An antibody Fv against a Flavobacteriaceae tRNA pseudouridine synthase

The starting design is an antibody Fv that sits with its heavy chain across helices and neighbouring loops of a Flavobacteriaceae tRNA pseudouridine synthase, and its light chain mainly along an arginine-bearing loop. The target sequence may represent just one domain. All structures and binding effects described here are computed, not measured.

Target: MACPEEVDLNHRLKTNKLRYFIELSYNGKNYHGWQIQPNAISIQEVLEQVLTTLLRTRIGVVGAGRTDAGVHATQIFAHFDSENSLDEKEFVYKLNSILPKTIVVANVSSV

Starting design: VH: EVKLLESGGGLVQPGGSQKLSCAASGFPFGYYAMSWVRQAPGKGLEWIGEIDPNGVLANYTPSLKDKFIISRDNAKNTLYLQMSKVRSEDTALYYCARSGREGLAYWGQGTTLTVSS VL: DIVMTQAAFSNPVTLGTSASISCRSSKSLVSQNGKTRLYWYLQKPGQSPQLLIYQLSNRFSGVPDRFSSSGSGTDFTLRISRVEAEDVGVYYCAQDLKYPHTFGGGTKLEIK

Modelled complex:
């Protein structure tokens, strides 16, 4: 039987753990790679800003993998956590309407 | 060098409308969210709102969202604040600022709106 | 809305000594990825605000290392060692964790 503190901790962890994978691609040299770095904008920074705008709270994004489709485009897999469930197809549409044209989200799926 | 320059302030009658501009240069403007912040005479800073990089969605301080509209024209590197139904309490110095992971690291010099009859 | 609270004045300080400025938030500023979304700004007389500290404890480029910031999820302190005349102004804490973003009321630093 869980202690009151363990039940409370598990509840807080559960409310923070609706995890989604996001698949995206970008084309061009306008970014300094995936990772946030000083003095340069990155894919991660742009994506985190757009997710934050849509979800109205600061969203962190963690890279889960990437594939290079030749020298002209990069495909990236990442994940983020949402406090609320998402309509995945609607959310993809909203993301693509706000993201710069050089970044395209192909899919958002629950884990 | 990041530069932000506000304009469009001046004297406006109560109930009137005004549109402020913020000219941006020295960075890729369409990649950054942008914010408006105001400061009434002798008072502190008040966040007005923030608009996403593409200008599709803005978020506002709730008491201002029915009066103020933030927009941007990325082809002109310009941020806008449309104000309507202004009142004396809207008298303030209006700043634009670039949003980012470091917060509001770059500010303009501000433009003054004065609301009086 | 997250309310940011500061006293309007610090105790006046003697040049060359240390000052502390406190800020309290009505809710935790710790984001899902563990970053604390607290910021410090200085507005010198007649100037635009300038960023000092971002994400709790990181100094912005060009900010002297005599400025430091620490805190918990709701209680924050800006420390200024060896206060100089140019440090006079109003210090604002702020958060960008949730909309609307909010500033504290500002704390005026005065020199004796």
């Amino acid at each position: 039987m869980a202690c009151p503190e363990e039940v409370d901790l598990n509840h807080r962890l559960k409310t923070n753990k609706l995890r989604y994978f996001i698949e995206l691609s970008y084309n061009g040299k306008n970014y300094h790679g995936w990772q946030i770095q000083p003095n340069a904008i990155s894919i991660q920074e742009v994506l985190e800003q757009v997710l934050t705008t849509l979800l109205r709270t600061r969203i962190g994004v963690v890279g889960a993998g990437r594939t290079d489709a030749g020298v002209h485009a990069t495909q990236i897999f990442a994940h983020f956590d949402s406090e609320n469930s998402l309509d995945e197809k609607e959310f993809v549409y909203k993301l693509n309407s706000i993201l710069p044209k050089t970044i395209v989200v192909a899919n958002v799926s629950s884990v | 060098e990041v530069k932000l320059l506000e304009s469009g302030g001046g004297l406006v009658q109560p109930g009137g409308s005004q549109k402020l501009s913020c000219a941006a240069s020295g960075f890729p403007f369409g990649y950054y969210a942008m914010s408006w912040v105001r400061q009434a005479p002798g008072k502190g800073l008040e966040w007005i709102g923030e608009i996403d990089p593409n200008g599709v969605l803005a978020n506002y301080t709730p008491s201002l969202k029915d009066k103020f509209i933030i927009s941007r024209d990325n082809a002109k590197n310009t941020l806008y604040l449309q104000m309507s139904k202004v009142r004396s309490e809207d008298t303030a110095l209006y700043y634009c600022a670039r949003s980012g992971r470091e917060g509001l690291a770059y500010w303009g010099q501000g433009t003054t709106l004065t609301v009086s009859s | 809305d997250i309310v940011m609270t500061q006293a309007a004045f610090s105790n006046p300080v003697t040049l060359g000594t240390s000052a502390s400025i406190s800020c309290r938030s009505s809710k935790s500023l710790v984001s899902q990825n563990g970053k604390t979304r607290l910021y410090w700004y200085l507005q010198k007389p007649g100037q635009s605000p300038q960023l000092l500290i971002y994400q709790l404890s990181n100094r912005f480029s060009g900010v002297p290392d005599r400025f430091s910031s620490s805190g918990s999820g709701t209680d924050f302190t800006l420390r200024i060692s060896r206060v100089e005349a140019e440090d006079v102004g109003v210090y604002y804490c702020a958060q960008d964790l949730k909309y609307p973003h909010t500033f504290g009321g500002g704390t005026k630093l005065e020199i004796k």

Binder residues carry H: (heavy) or L: (light), and target residues have no prefix. Numbering is sequential along each chain.

In CDR-H1, H:Tyr31 lies against Asn30, Tyr31 and Ile41, and H:Tyr32 also touches Ile41. CDR-H2 covers Thr53 and Ile98, with hydrogen bonds from H:Glu50 to Gln49 and from H:Asn59 to Arg56. H:Arg101 of CDR-H3 reaches Ile36. In CDR-L3, L:Asp96 forms a salt bridge with Arg58, L:Leu97 bonds to its backbone, and L:Tyr99 rests against Thr53 and Arg56. This design is the first lead.

Trial 1. Substituting H:tyrosine 31 to arginine and L:arginine 37 to lysine gives much lower predicted affinity. The first removes a ring from the Asn30, Tyr31 and Ile41 patch, while the second keeps a positive charge where CDR-L1 approaches Arg58. The variant has no reliable placement, and the two effects cannot be separated.

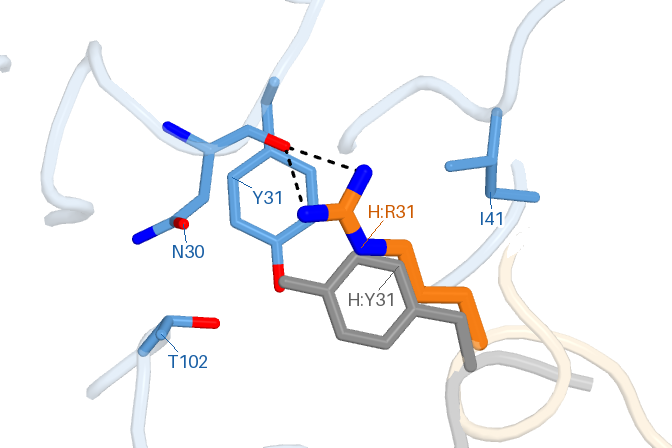
H:tyrosine 31 to arginine near Asn30, Tyr31 and Ile41, with the old side chain gray, the new one orange and target residues blue. Throughout, dashed lines are the polar contacts of just the one model drawn; the text goes by what most predictions agree on, which may be fewer bonds.

Trial 2. With H:aspartate 52 to asparagine and L:tyrosine 99 to aspartate, the Fv is a far poorer predicted binder. The original residues contact Ile98 and the Thr53–Arg56 surface, respectively. Losing the ring is the bigger chemical change, but the docking is uncertain and neither substitution is tested alone.

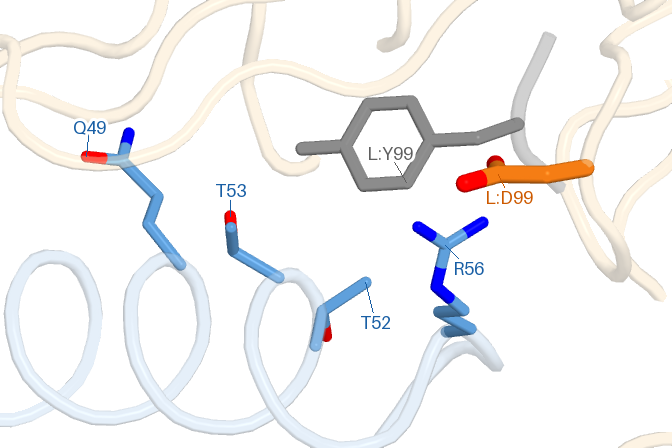
L:tyrosine 99 to aspartate beside Thr53 and Arg56.

Trial 3. H:arginine 101 to tyrosine is predicted to be severely damaging in the current lead. The arginine touches Ile36, and the variant yields no trustworthy binding mode. The contacts do not explain the loss.

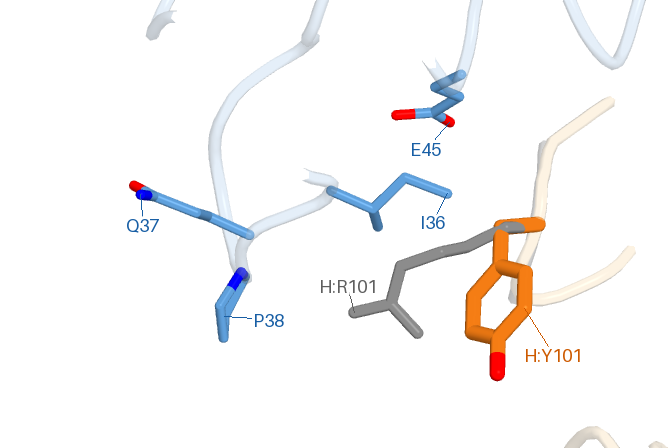
H:arginine 101 to tyrosine near Ile36, Gln37 and Glu45, with the variant laid onto the earlier design's pose.

Trial 4. The pairing of H:tyrosine 31 to aspartate with H:asparagine 59 to aspartate underperforms in silico. Position H:59 turns its hydrogen bond with Arg56 into a salt bridge, but the Fv docks differently, and H:Asp31 leaves the tyrosine's patch to graze Arg58. The new charge pair apparently does not compensate for the rearrangement.

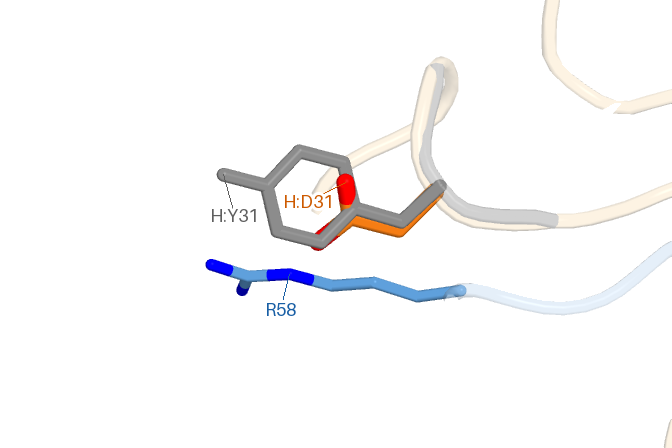
H:tyrosine 31 to aspartate near Arg58, with the old binder laid onto the new pose.

Trial 5. H:tyrosine 31 to glutamate is predicted to destabilize the complex greatly. No dependable pose emerges. As a single substitution, it suggests that Tyr31 and Ile41 of the target suit a broad, largely nonpolar partner better than a carboxylate.

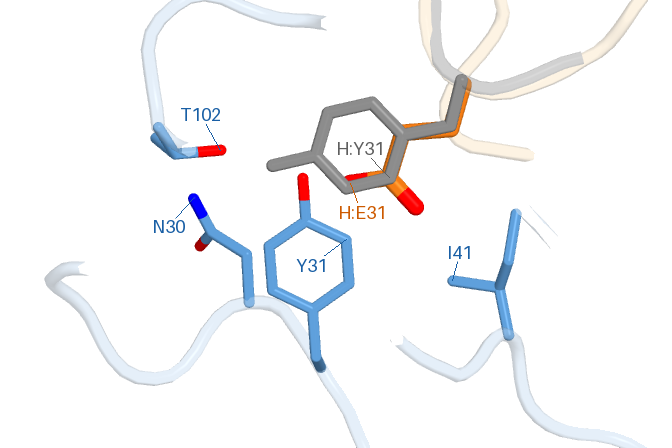
H:tyrosine 31 to glutamate near Asn30, Tyr31 and Ile41, with the variant laid onto the earlier design's pose.

Trial 6. For H:alanine 33 to isoleucine, predicted affinity is lower. The alanine sits against Gln49 on a target helix. A branched side chain may be too bulky there, although the model is too uncertain to show a clash.

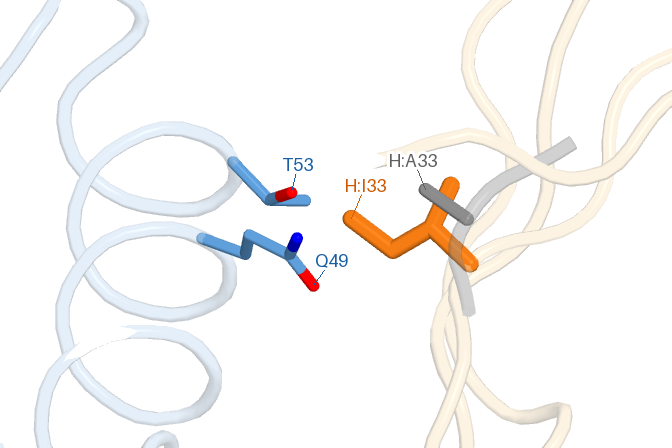
H:alanine 33 to isoleucine beside Gln49 and Thr53.

Trial 7. H:glycine 100 to histidine makes a poorer predicted binder. The glycine only brushes Glu45, whereas the histidine lies against it and forms a hydrogen bond. These added contacts do not account for the result; perhaps CDR-H3 needs the backbone freedom of glycine.

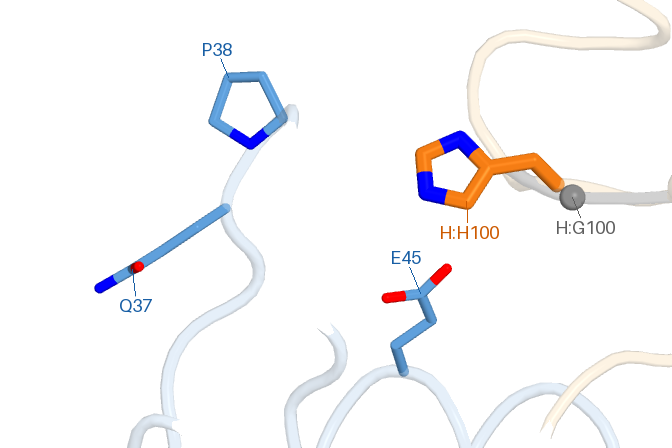
H:glycine 100 to histidine near Gln37, Pro38 and Glu45.

Trial 8. Changing L:tyrosine 99 to proline lowers predicted affinity sharply. Proline removes the aromatic surface facing Thr53 and Arg56 and constrains the CDR-L3 backbone. Either could explain why the Fv no longer finds a convincing position.

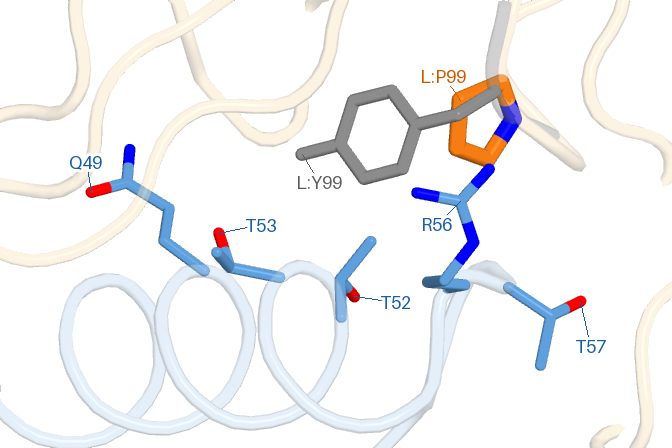
L:tyrosine 99 to proline beside Thr53, Arg56 and Thr57.

Trial 9. Together, H:leucine 57 to tyrosine and L:serine 31 to glycine are predicted to be tolerated, with essentially no change. The tyrosine extends the leucine's Thr53 contact to Leu54 and Ile98, while the glycine gives up a marginal touch on Arg58. Elsewhere, H:Arg101 gains a salt bridge with Glu48. The extra contacts bring no net benefit, and neither substitution is kept.

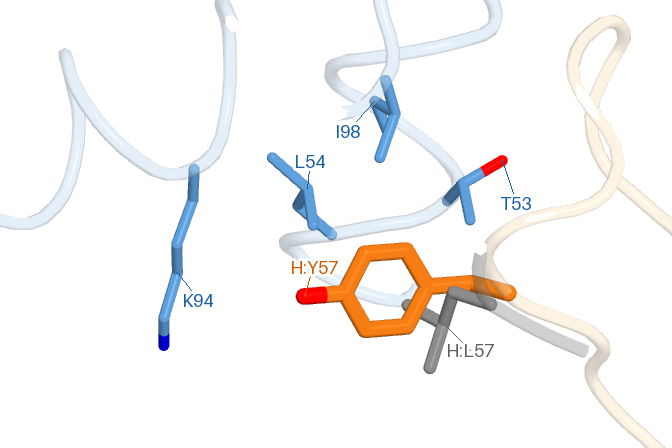
H:leucine 57 to tyrosine near Thr53, Leu54 and Ile98.

Trial 10. L:tyrosine 99 to leucine underperforms the current lead in silico. The placement is again doubtful. Hydrophobic bulk alone seems insufficient against Thr53 and Arg56, where a flat ring can lie along an arginine side chain.

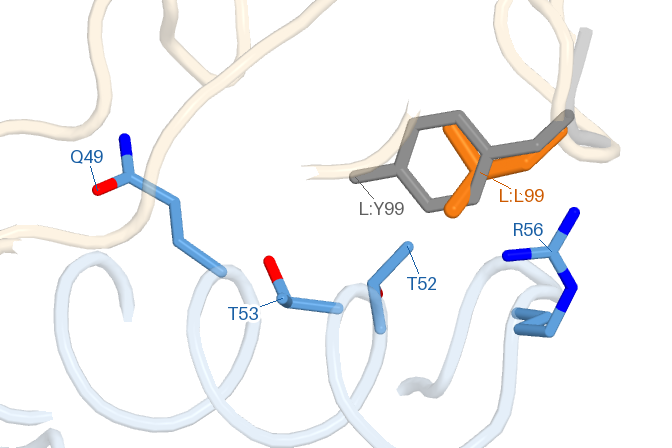
L:tyrosine 99 to leucine beside Thr53 and Arg56.

Trial 11. With H:tyrosine 32 to arginine and L:arginine 37 to glutamine, predicted affinity is much higher. H:Arg32 keeps the Ile41 contact and adds a salt bridge to Glu45. L:Gln37 still lies against Arg58, but no longer brings a like charge to it. H:Tyr31 also gains contact with Ile36, and H:Arg101 with Glu45. Both substitutions plausibly improve charge complementarity, though their shares are unknown. This variant becomes the current lead.

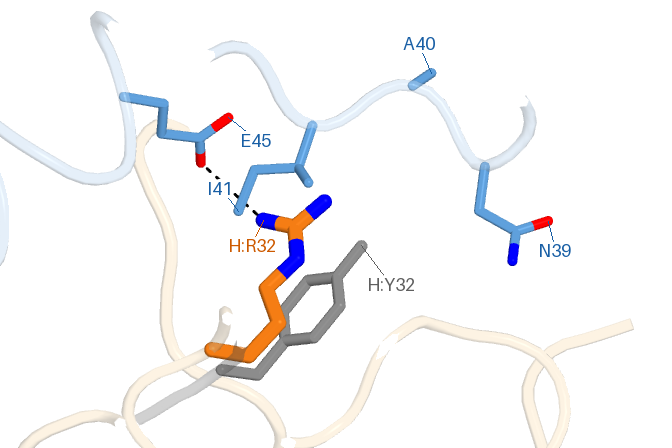
H:tyrosine 32 to arginine near Ile41 and Glu45.

Trial 12. H:glutamate 50 to proline is predicted to be highly damaging. The hydrogen bond to Gln49 disappears, and proline makes no lasting target contact. Farther away, L:Asp96 loses its backbone hydrogen bond to Arg58, and H:Tyr31 shifts from Ile36 and Thr102 toward Asn30. Proline may distort the base of CDR-H2 as well as removing a polar anchor.

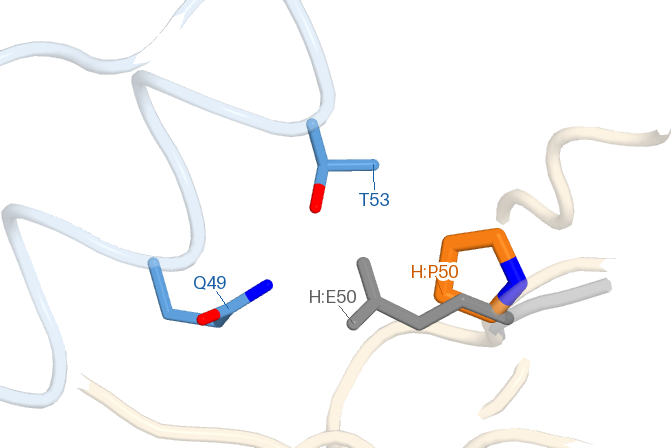
H:glutamate 50 to proline near Gln49 and Thr53.

Trial 13. Combining H:asparagine 59 to alanine with L:leucine 97 to glycine gives a poorer predicted binder. Alanine cannot make the side-chain hydrogen bond to Arg56 and scarcely reaches it. Glycine preserves the backbone pairing with Arg58 and adds a bond to Thr57. The lost Arg56 bond or a looser CDR-L3 could be responsible.

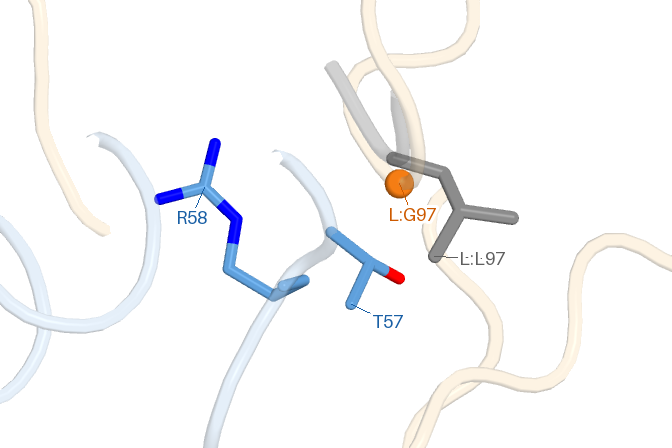
L:leucine 97 to glycine beside Thr57 and Arg58.

Trial 14. L:tyrosine 99 to leucine, now made in the lead carrying H:Arg32 and L:Gln37, is predicted to destabilize the complex. Leucine contacts Arg56 and pairs with its backbone, but loses Thr53, while L:Asn33 comes away from Gly60. This supports the inference that the ring is valuable because it spans both Thr53 and Arg56.

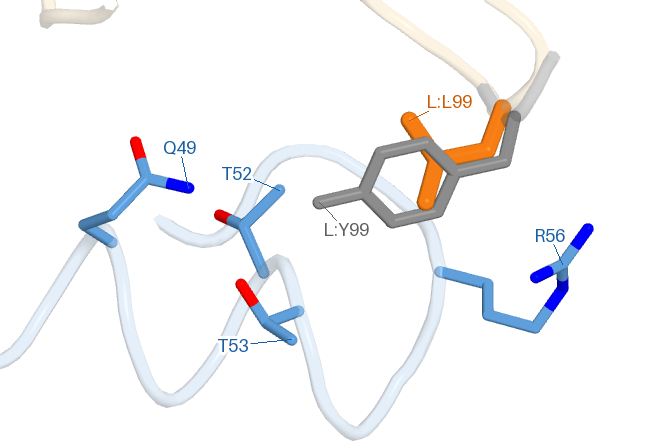
L:tyrosine 99 to leucine near Thr52, Thr53 and Arg56.

Trial 15. H:arginine 101 to tyrosine, repeated in the current lead, is predicted to be advantageous. Tyrosine gives up a salt bridge with Glu48, keeps the contact and backbone hydrogen bond with Glu45, and reaches Ile36 and Gln37. L:Lys98 also gains a salt bridge with Glu83. The reversal from trial 3 shows that context matters: with H:Arg32 pairing with Glu45, the charge at H:101 may be dispensable, though L:Gln37 could also contribute. The substitution is carried forward.

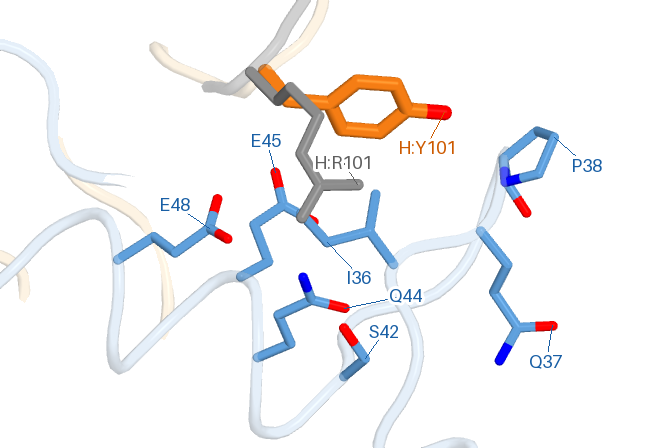
H:arginine 101 to tyrosine near Ile36, Gln37, Glu45 and Glu48.

Trial 16. For H:tyrosine 31 to valine with H:glutamate 50 to aspartate, predicted affinity is lower. Valine retains Tyr31, Ile41 and Pro100 but loses Asn30. Aspartate falls short of hydrogen bonding to Gln49, and H:Pro53 loses contact with that residue too. Both replacements appear too short, although neither is isolated.

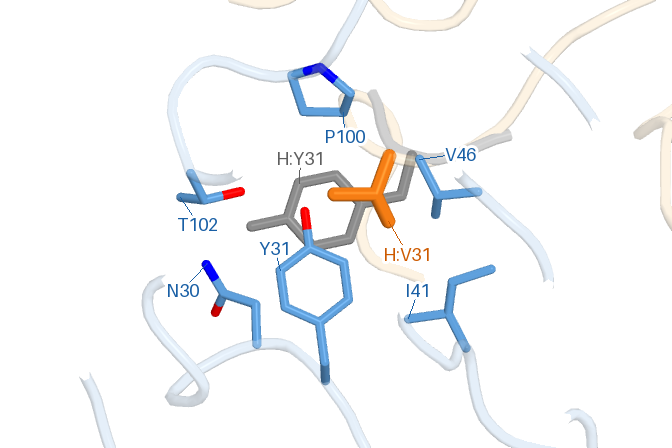
H:tyrosine 31 to valine near Asn30, Tyr31, Ile41 and Pro100.

The best design overall comes from trial 15 and carries H:Arg32, H:Tyr101 and L:Gln37. It is a far better predicted binder than the start, with a confidently modelled interface.

Final design: VH: EVKLLESGGGLVQPGGSQKLSCAASGFPFGYRAMSWVRQAPGKGLEWIGEIDPNGVLANYTPSLKDKFIISRDNAKNTLYLQMSKVRSEDTALYYCARSGYEGLAYWGQGTTLTVSS VL: DIVMTQAAFSNPVTLGTSASISCRSSKSLVSQNGKTQLYWYLQKPGQSPQLLIYQLSNRFSGVPDRFSSSGSGTDFTLRISRVEAEDVGVYYCAQDLKYPHTFGGGTKLEIK

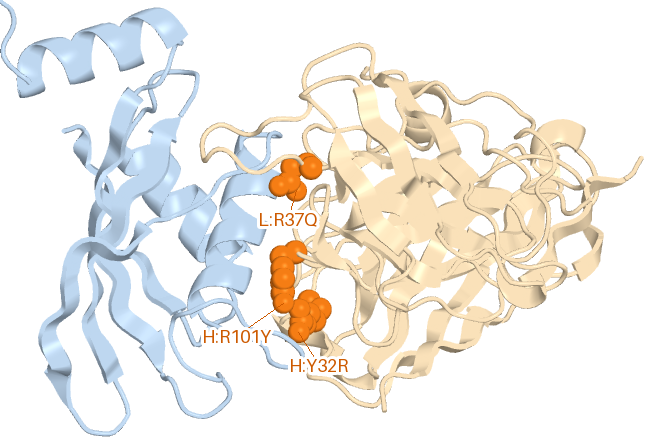
The whole final complex, with the target pale blue, the binder pale orange and side chains that differ from the start as orange spheres.

Against this target, the predictions favor matched charges: arginine at H:32 facing Glu45, together with neutral glutamine at L:37 beside Arg58, which L:Asp96 already engages. They favor tyrosine at H:31 over the Asn30, Tyr31 and Ile41 patch and at L:99 across Thr53 and Arg56. Tyrosine at H:101, against Ile36 and Gln37, is favored only with H:Arg32 and L:Gln37 in place.

Around the Glu45–Gln49 helix, the models prefer small residues at H:33 and H:100 and a full-length glutamate at H:50. The Arg56 hydrogen bond from H:Asn59 also appears worth keeping, while H:57 seems to accept leucine or tyrosine. The predictions argue against proline at H:50 or L:99, charged or smaller replacements for the tyrosines at H:31 and L:99, and assuming that an extra contact means a better design.